# Substitutions in a nanobody against a bacteriocin immunity protein

The target is a bacteriocin immunity protein from Lactobacillus.

Target sequence: METSSSEKLRQDIFNYLLRNENRDFEKDYQAIINTILIAVNAEDLYSMTNREVHYARLVFNKIMETRALVDGGKDE

Starting nanobody (VHH), numbered sequentially along the chain: QVQLQESGGGLVQPGGSLRLSCAASGSTSSIALMGWYRQTPGNQRELVATISSQGYIKYADSLKGRFTISRENAENTVYLQMNSLKPEDTAIYYCKYIQLGGDGDLISYWGQGTQVTVSS

Predicted structure:
């Protein structure tokens, strides 16, 4: 059974929040989803083309990268 | 739909122990978060502990070291072992289940709650 690229992205976002600090799991999840949808101009994650999912993943990677920089700065 | 069945609450003296359990049944998902929240009268429900279907665990800072969450993946059952109980642990303990829906939305379910009372 193969997992679609969109399904994998949604799973990766869910798992990211499970592994990382968040204020409110449900609100943080929805905020990340909304940010990605606005960035790639899409209505939902499950109907995106593979090309759109590729760009959505780039947005998600930047969210993770930025959070890591912010968290590292707070420790200093 | 997902149904949650909680058990294990009760009355215990300070310093005692209780083990809560919560079984999820119905249309459960392999990608899910289960956990425990508690509520005292007049206050919002607060996080106690969560465990993901992949085994990642989170505890409320104030409860670290006294409570242990675990899960039985094959049965969609989570446990909360509560040790060194104090009167301030008296609350209704709720099981919560969050799964990722097919449309990418989160779907959350709450149990009915089980009373834990710690008194001398």
């Amino acid at each position: 059974m193969e997992t679609s690229s969109s399904e994998k992205l949604r799973q990766d976002i869910f798992n990211y929040l499970l592994r990382n600090e968040n204020r409110d799991f449900e609100k943080d999840y929805q905020a990340i989803i909304n940010t990605i949808l606005i960035a790639v101009n899409a209505e939902d994650l499950y109907s995106m083309t593979n090309r759109e999912v590729h760009y959505a993943r780039l947005v998600f990677n930047k969210i993770m990268e930025t959070r890591a920089l912010v968290d590292g700065g707070k420790d200093e | 739909q997902v149904q949650l069945q909680e058990s294990g609450g009760g009355l215990v003296q300070p310093g005692g122990s209780l083990r809560l359990s919560c079984a999820a049944s119905g249309s459960t998902s392999s990608i899910a978060l289960m956990g425990w929240y508690r509520q005292t009268p007049g206050n919002q429900r607060e996080l106690v502990a969560t465990i993901s279907s992949q085994g990642y665990i989170k505890y409320a800072d104030s409860l670290k070291g006294r409570f242990t969450i675990s899960r039985e993946n094959a049965e969609n059952t989570v446990y909360l072992q509560m040790n060194s109980l104090k009167p301030e642990d008296t609350a209704i303990y709720y099981c919560k289940y969050i799964q990722l829906g097919g449309d990418g939305d989160l779907i959350s379910y709450w149990g009915q709650g089980t009373q834990v009372t710690v008194s001398s």

All structures here are predicted, and every binding outcome is computed from them rather than measured.

## Trial 1: I31V+D103E

With I31V+D103E, predicted binding is about unchanged, and the starting sequence remains the working design. In CDR1, valine lies against target Q11 and F14 as isoleucine does. In CDR3, the longer glutamate keeps the aspartate's contact with target Y46. Both substitutions preserve chemical character and partners, which may explain the tie.

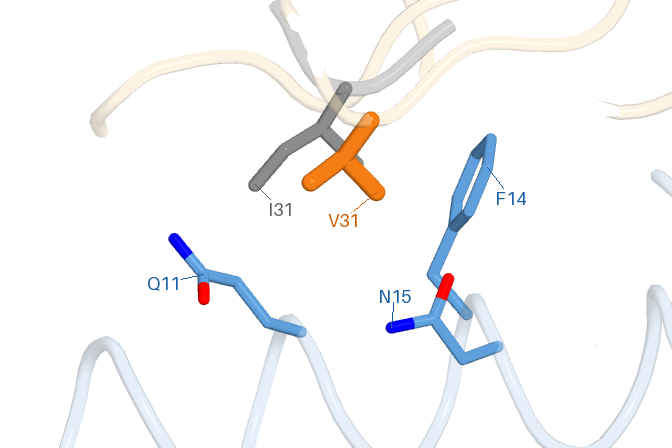
I31V beside target Q11, F14 and N15, with the old side chain gray, the new one orange and target residues blue. The close-ups each come from a single predicted structure, whose polar contacts are dashed; the text counts only contacts that most of the models share.

## Trial 2: L33I+I98V+G104Y

The L33I+I98V+G104Y variant's predicted grip is looser than before, and it is dropped. In the working design, binder L33 meets target L18 and F25, binder I98 meets target F25 and E26, and the backbone of binder G104 hydrogen-bonds to target Y29. The variant cannot be placed reliably on the target, so its contacts offer no explanation.

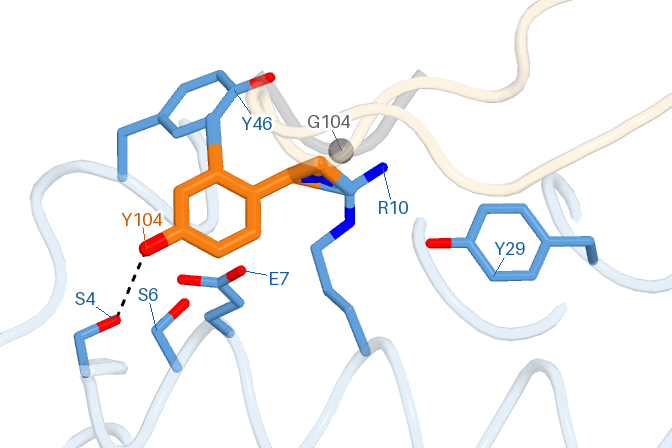
G104Y with target R10, Y29 and Y46 among its neighbors.

## Trial 3: I31L+Q54N+G104W

I31L+Q54N+G104W in the binder strengthens predicted binding, and all three substitutions enter the working design. Binder W104 keeps the glycine's backbone hydrogen bond to target Y29 and lays its indole against target L9, R10, I33 and L45. Binder L31 adds target L18 to its contacts with Q11 and F14. In CDR2, N54 hydrogen-bonds to target N15, which glutamine only grazes, and in CDR3 the G101 backbone gains a hydrogen bond to target R10.

Covering a largely nonpolar patch with tryptophan is a plausible source of the gain, though no substitution is tested alone.

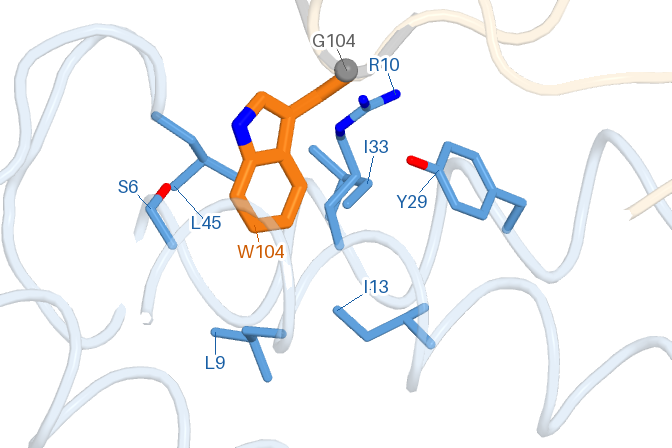
G104W among target L9, R10, I13, Y29, I33 and L45.

## Trial 4: S52M+L100D

If S52M+L100D goes ahead, the working design is expected to be by far the better binder, so it stays. Binder S52 rests on target L18, and binder L100 sits among target R10, Q11, F14 and Y29. No dependable pose emerges for the variant. Burying a carboxylate beside aromatic rings could be costly despite the nearby arginine, and methionine may crowd the serine's site.

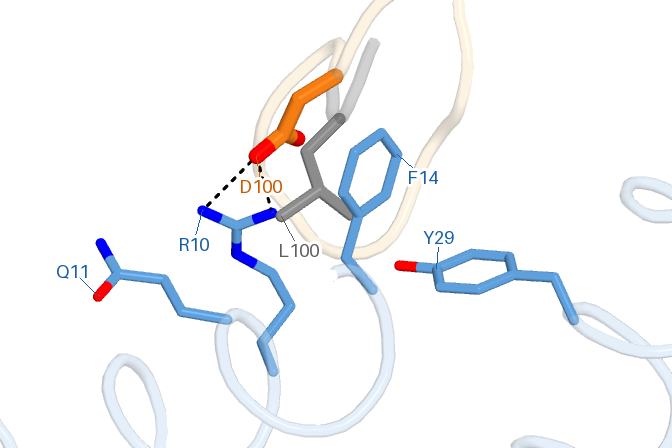
L100D with target R10, Q11, F14 and Y29.

## Trial 5: Y56S+D103W+L106M

Y56S+D103W+L106M is predicted to give a far poorer binder and is set aside. Beforehand, binder Y56 lies on target R19 and N20, binder D103 touches target Y46 and bonds to R10 through its own backbone, and binder L106 nestles among target F14, F25, E26 and Y29. These sites change together and the new pose is uncertain, so the loss cannot be assigned.

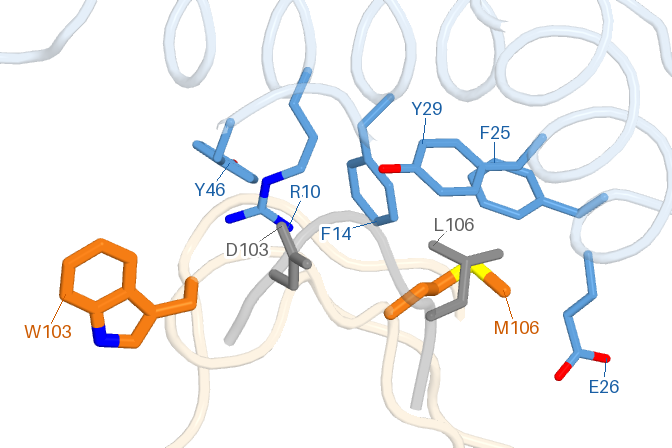
L106M and D103W with target R10, F14, F25, E26, Y29 and Y46.

## Trial 6: L100V+G101L

If L100V+G101L were adopted, predicted binding would be severely compromised, so it is not. The model finds no convincing placement for this variant. Valine may fall short of the surface around target F14 and Y29 that binder L100 covers. Leucine in place of binder G101 may disturb the backbone that hydrogen-bonds to target R10.

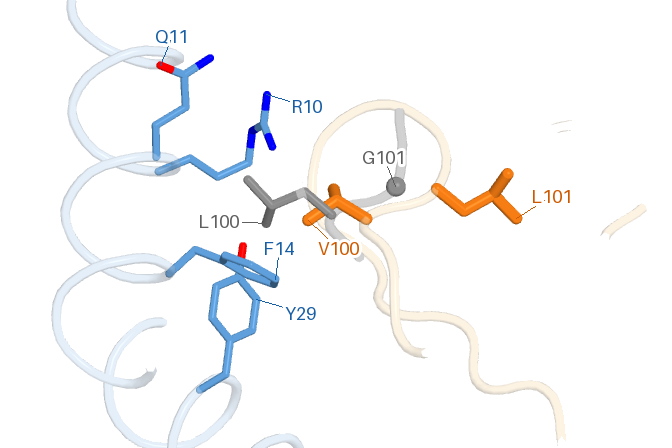
L100V and G101L beside target R10, Q11, F14 and Y29.

## Trial 7: L31Y+S53K+L106G

The modelled grip of L31Y+S53K+L106G is much looser, and the working design stands. Glycine removes the binder side chain lying against target F14, F25, E26 and Y29. Tyrosine adds bulk where binder L31 meets target Q11, F14 and L18, and lysine adds charge where binder S53 brushes target L18. Any of these could hurt, but the variant's pose is too uncertain to tell.

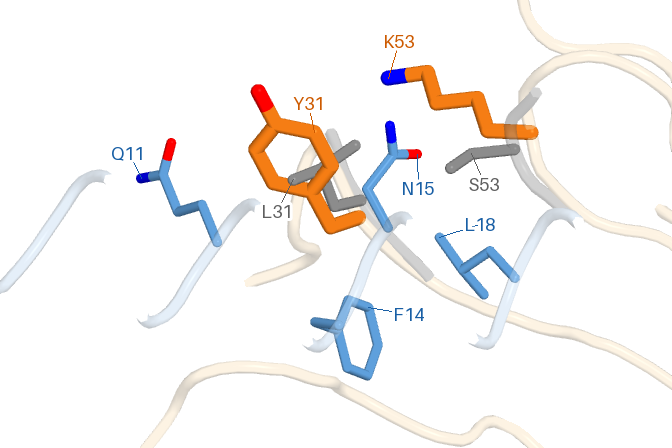
L31Y and S53K near target Q11, F14, N15 and L18, with the variant laid onto the earlier design's pose.

## Trial 8: S52Y+S53P+L100Y

S52Y+S53P+L100Y greatly weakens computed binding and is discarded. Large rings replace binder S52, against target L18, and binder L100, against target R10, Q11, F14 and Y29, while proline restricts the CDR2 backbone. Crowding or a distorted loop is plausible, although there is no trustworthy pose in which to check.

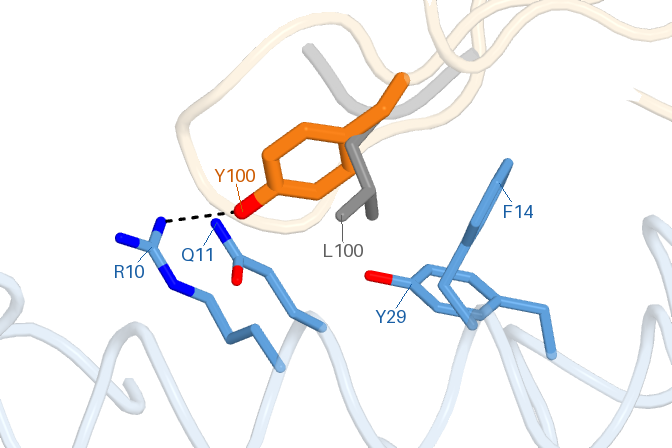
L100Y with target R10, Q11, F14 and Y29.

## Trial 9: A32N+Y56R

With A32N+Y56R, the working design is predicted to be outperformed, and both substitutions are carried forward. Binder R56 keeps the tyrosine's contacts with target R19 and N20 and also reaches E21, in a target loop, to form a salt bridge. Binder N32, like alanine, only skims target F14 and L18. The new charge pair is the likelier explanation, though its effect is not isolated.

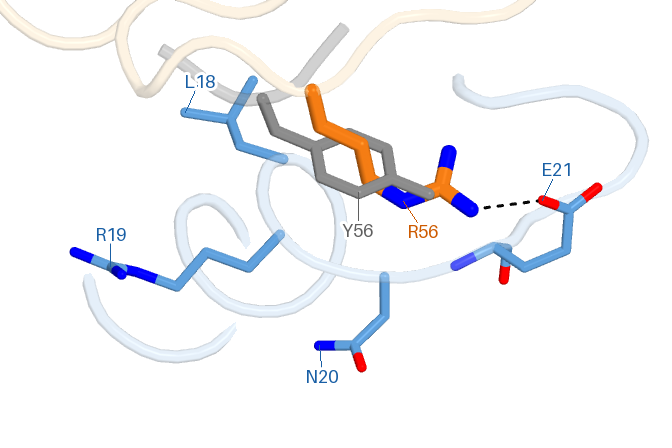
Y56R alongside target L18, R19, N20 and E21.

## Trial 10: N54D+K58Q+K96N

N54D+K58Q+K96N is expected to be a poorer binder and is not kept. Binder D54 turns a contact with target R19 into a salt bridge, but binder N96 loses the lysine's bridge to target E26. Binder K58 hydrogen-bonds to the target backbone at N22 and R23, whereas Q58 holds only N22. Binder R56 also lets go of target E21, and binder S108 loses its hydrogen bond to target E26. The lost polar contacts appear to outweigh the new one.

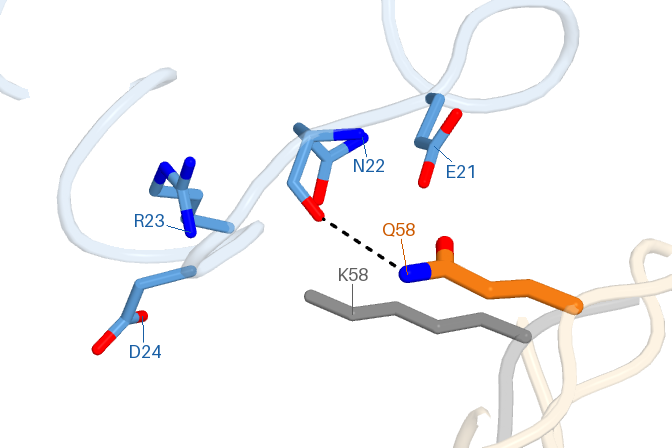
K58Q beside target E21, N22, R23 and D24.

## Trial 11: S52A+L100I

Making S52A+L100I would sharply reduce predicted binding, so the working design stays. Binder A52 still touches target L18 but lacks the hydroxyl that bonds to its backbone. Binder I100 keeps target R10 and F14 while losing Q11 and Y29. Elsewhere, binder L31 trades target L18 for Q11, and binder R56 loses its bridge to target E21. Together these small changes seem to shift how the nanobody sits.

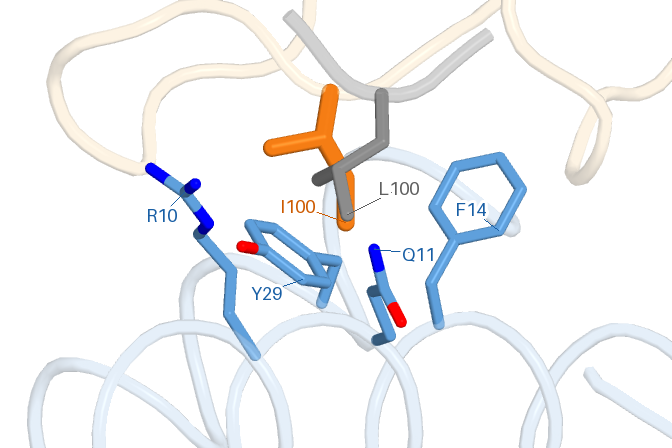
L100I with target R10, Q11, F14 and Y29.

## Trial 12: L33I+S108A

The L33I+S108A variant has a looser predicted hold and is dropped. Binder I33 meets target L18 and F25 just as leucine does. Alanine cannot make binder S108's hydrogen bond to target E26, and binder S52 loses its bond to the target L18 backbone. These missing hydrogen bonds may account for the decline.

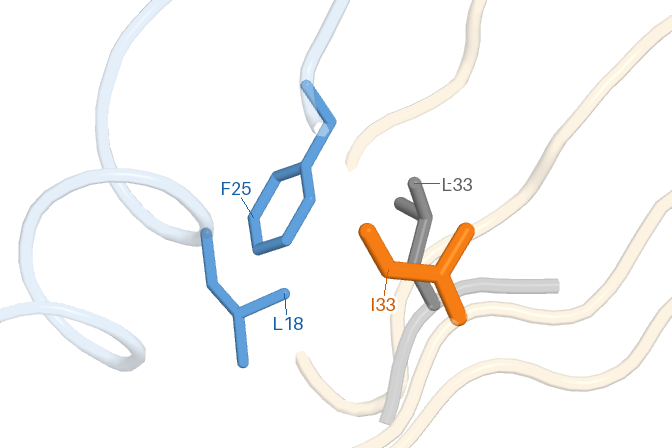
L33I against target L18 and F25.

## Trial 13: S52M+I98S

Against S52M+I98S, the working design remains much the better binder in the prediction and is retained. Methionine removes the binder hydroxyl that bonds to the target L18 backbone, and serine strips away most of the nonpolar side chain lying on target F25 and E26. Either could matter, but no reliable complex is obtained.

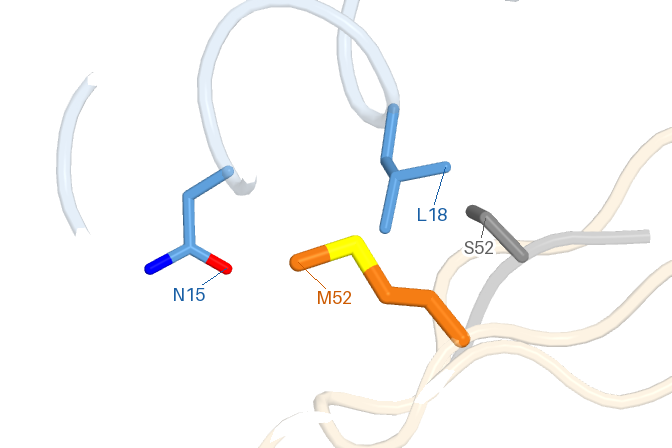
S52M near target N15 and L18.

## Trial 14: L33I+I98V+L100I

L33I+I98V+L100I is modelled as a far poorer binder and is not adopted. Binder I33 retains target L18 and F25. The shorter V98 gives up the binder's close contact with target F25 and E26, only grazing F14 and E26, and binder I100 loses target Q11. Hydrogen bonds from binder S52, K58 and D103 to target L18, N22 and R10, respectively, also disappear, suggesting that the changed packing unsettles other parts of the interface.

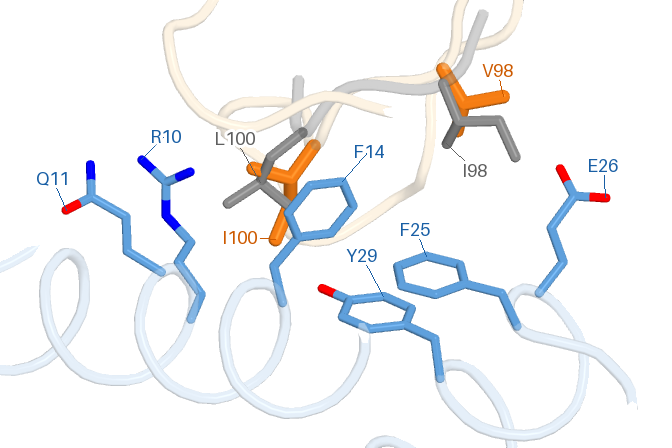
L100I and I98V with target R10, Q11, F14, F25, E26 and Y29.

## Trial 15: K58R+I98V+L100I

With K58R+I98V+L100I, predicted binding would suffer badly, so nothing is carried forward. Binder R58 keeps the positive charge but loses the lysine's hydrogen bonds to the target backbone at N22 and R23. Binder V98 again withdraws from target F25 and E26, and binder I100 again loses target Q11. This CDR3 pair may fit the current loop poorly, though a further substitution accompanies it each time.

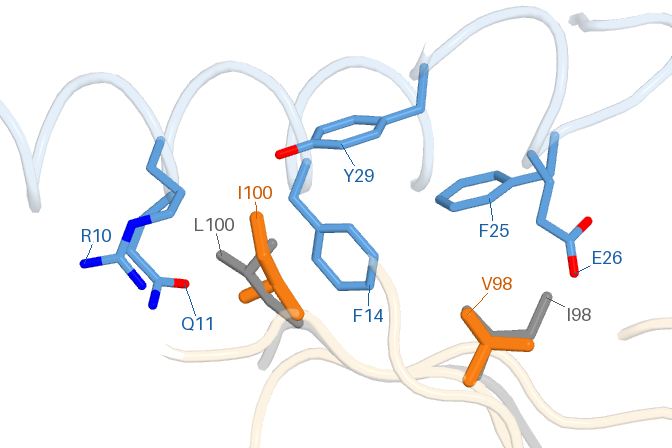
L100I and I98V facing target R10, Q11, F14, F25, E26 and Y29.

## Trial 16: L33I+G101T+G102P

The predicted grip of L33I+G101T+G102P is far tighter, and it becomes the working design. The substituted positions keep their partners: binder I33 lies on target L18 and F25, the binder T101 backbone bonds to target R10, and binder P102 only brushes that arginine. Elsewhere, binder L31 trades target L18 for Q11, binder R56 trades target N20 for L18, and binder K58 gains a bond to the target E21 backbone. Binder S52 loses its hydrogen bond to target L18.

These contacts do not explain so large a gain. Replacing two flexible glycines with threonine and proline may hold CDR3 nearer its bound shape. L33I has so far appeared only in poorer variants, which points toward the CDR3 changes without proving their role.

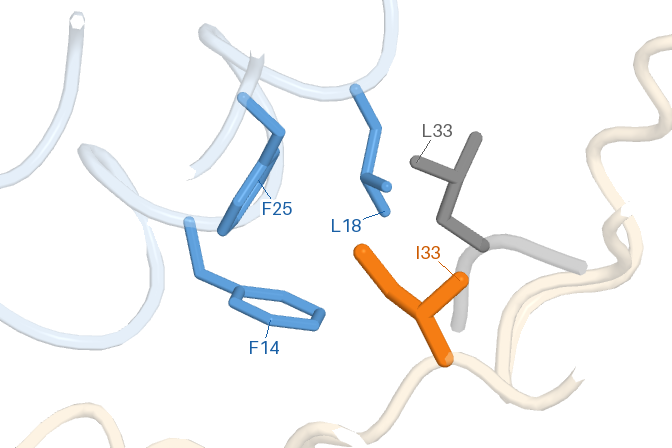
L33I with target F14, L18 and F25.

## Trial 17: R56D+K96R

R56D+K96R weakens modelled binding by a wide margin and is set aside. Binder R96 preserves the salt bridge to target E26. Binder R56 lies along target L18 and R19, whereas the short D56 scarcely reaches L18. Lost packing, perhaps with repulsion from target E21, makes R56D the likelier cause, although K96R is not cleared.

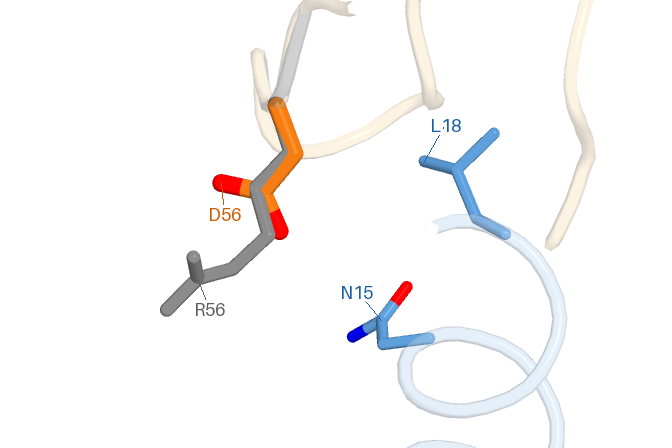
R56D near target N15 and L18, with the old binder laid onto the new pose.

## Trial 18: L31I+K58Q+I98Q

If L31I+K58Q+I98Q goes ahead, the working design is expected to bind far better, so it stays. In that design, binder L31 touches target Q11 and F14, binder K58 bonds to the target E21 backbone, and binder I98 rests on target E26. The variant's placement is unresolved. Binder I31 and Q58 each occur in earlier, well-defined complexes, so suspicion falls tentatively on the polar Q98.

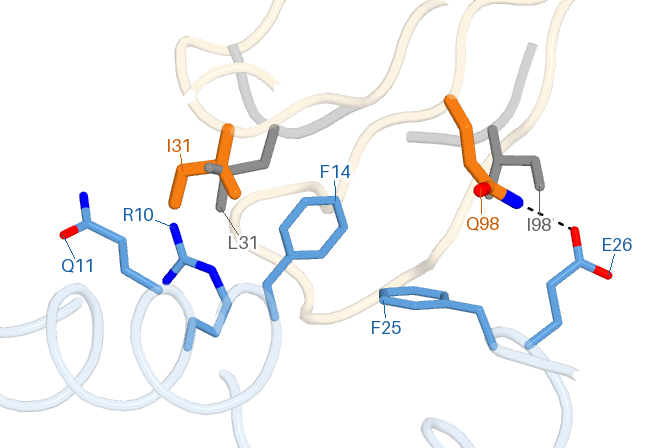
L31I and I98Q with target R10, Q11, F14, F25 and E26.

## Trial 19: I57M+I98V+L100I

I57M+I98V+L100I is predicted to be on par with the working design, which is kept. Binder M57 loses only a glancing contact with target E21, and binder V98 still meets target E26. Binder I100 keeps its backbone bond to target R10 and its contacts with R10, F14 and Y29, and adds F25. Binder L31 also gains target R10. I98V+L100I accompanies large losses in trials 14 and 15, so the altered CDR3 may accommodate the pair more easily.

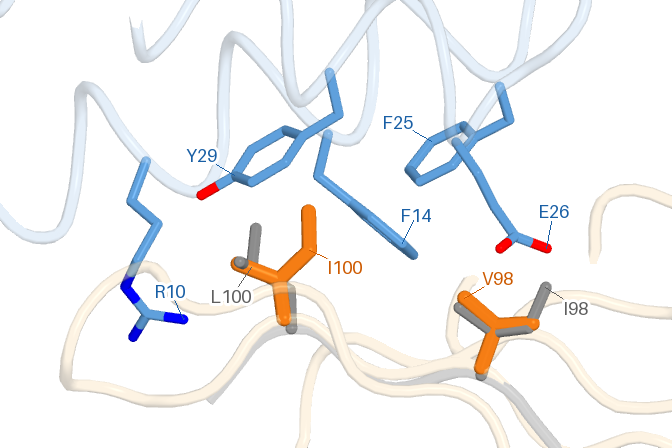
L100I and I98V among target R10, F14, F25, E26 and Y29.

## The combined design: I31L+A32N+L33I+Q54N+Y56R+G101T+G102P+G104W

The best design overall comes from trial 16 and includes the substitutions of trials 3 and 9. It is predicted to bind far better than the start, with a confidently modelled interface.

Final sequence: QVQLQESGGGLVQPGGSLRLSCAASGSTSSLNIMGWYRQTPGNQRELVATISSNGRIKYADSLKGRFTISRENAENTVYLQMNSLKPEDTAIYYCKYIQLTPDWDLISYWGQGTQVTVSS

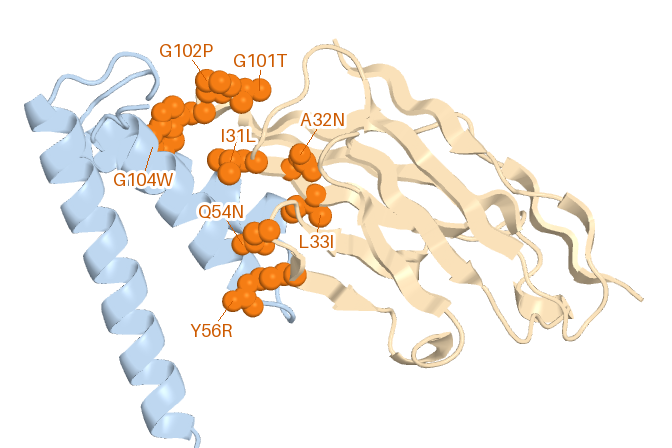
The whole final complex, with the target pale blue, the binder pale orange and side chains that differ from the start as orange spheres.

## What the predictions favor

The predictions favor a CDR3 that presents nonpolar side chains to the target's helices. Binder W104 covers target L9, R10, I13 and I33 and the loop residues L45, Y46 and M48, while its backbone bonds to Y29. A variant with tyrosine there fares worse than its glycine parent, so an aromatic ring alone may not suffice. Binder L100 meets target R10, F14 and Y29, binder L106 meets target F25, E26 and Y29, and binder I98 rests on target E26. Threonine and proline at binder 101 and 102, introduced with L33I, are favored over glycines, and the backbone at 100 and 101 bonds to target R10.

In CDR1, the models favor aliphatic residues: L31 against target Q11 and F14, and binder I33 against target L18 and F25. In CDR2 they favor a small S52 beside target L18, a long R56 along target L18 and R19, and K58 bonding to the target's loop backbone. A positive charge at binder 96 pairs with target E26.

The changes to avoid, all judged in combinations, are bulk at binder 52, short side chains at 56, loss of the charge at 96, polar residues at 98, charged or aromatic residues at 100, and glycine at 106. Even conservative substitutions at 33, 98 and 100 vary in predicted outcome with the surrounding sequence, so they are worth retesting whenever CDR3 changes.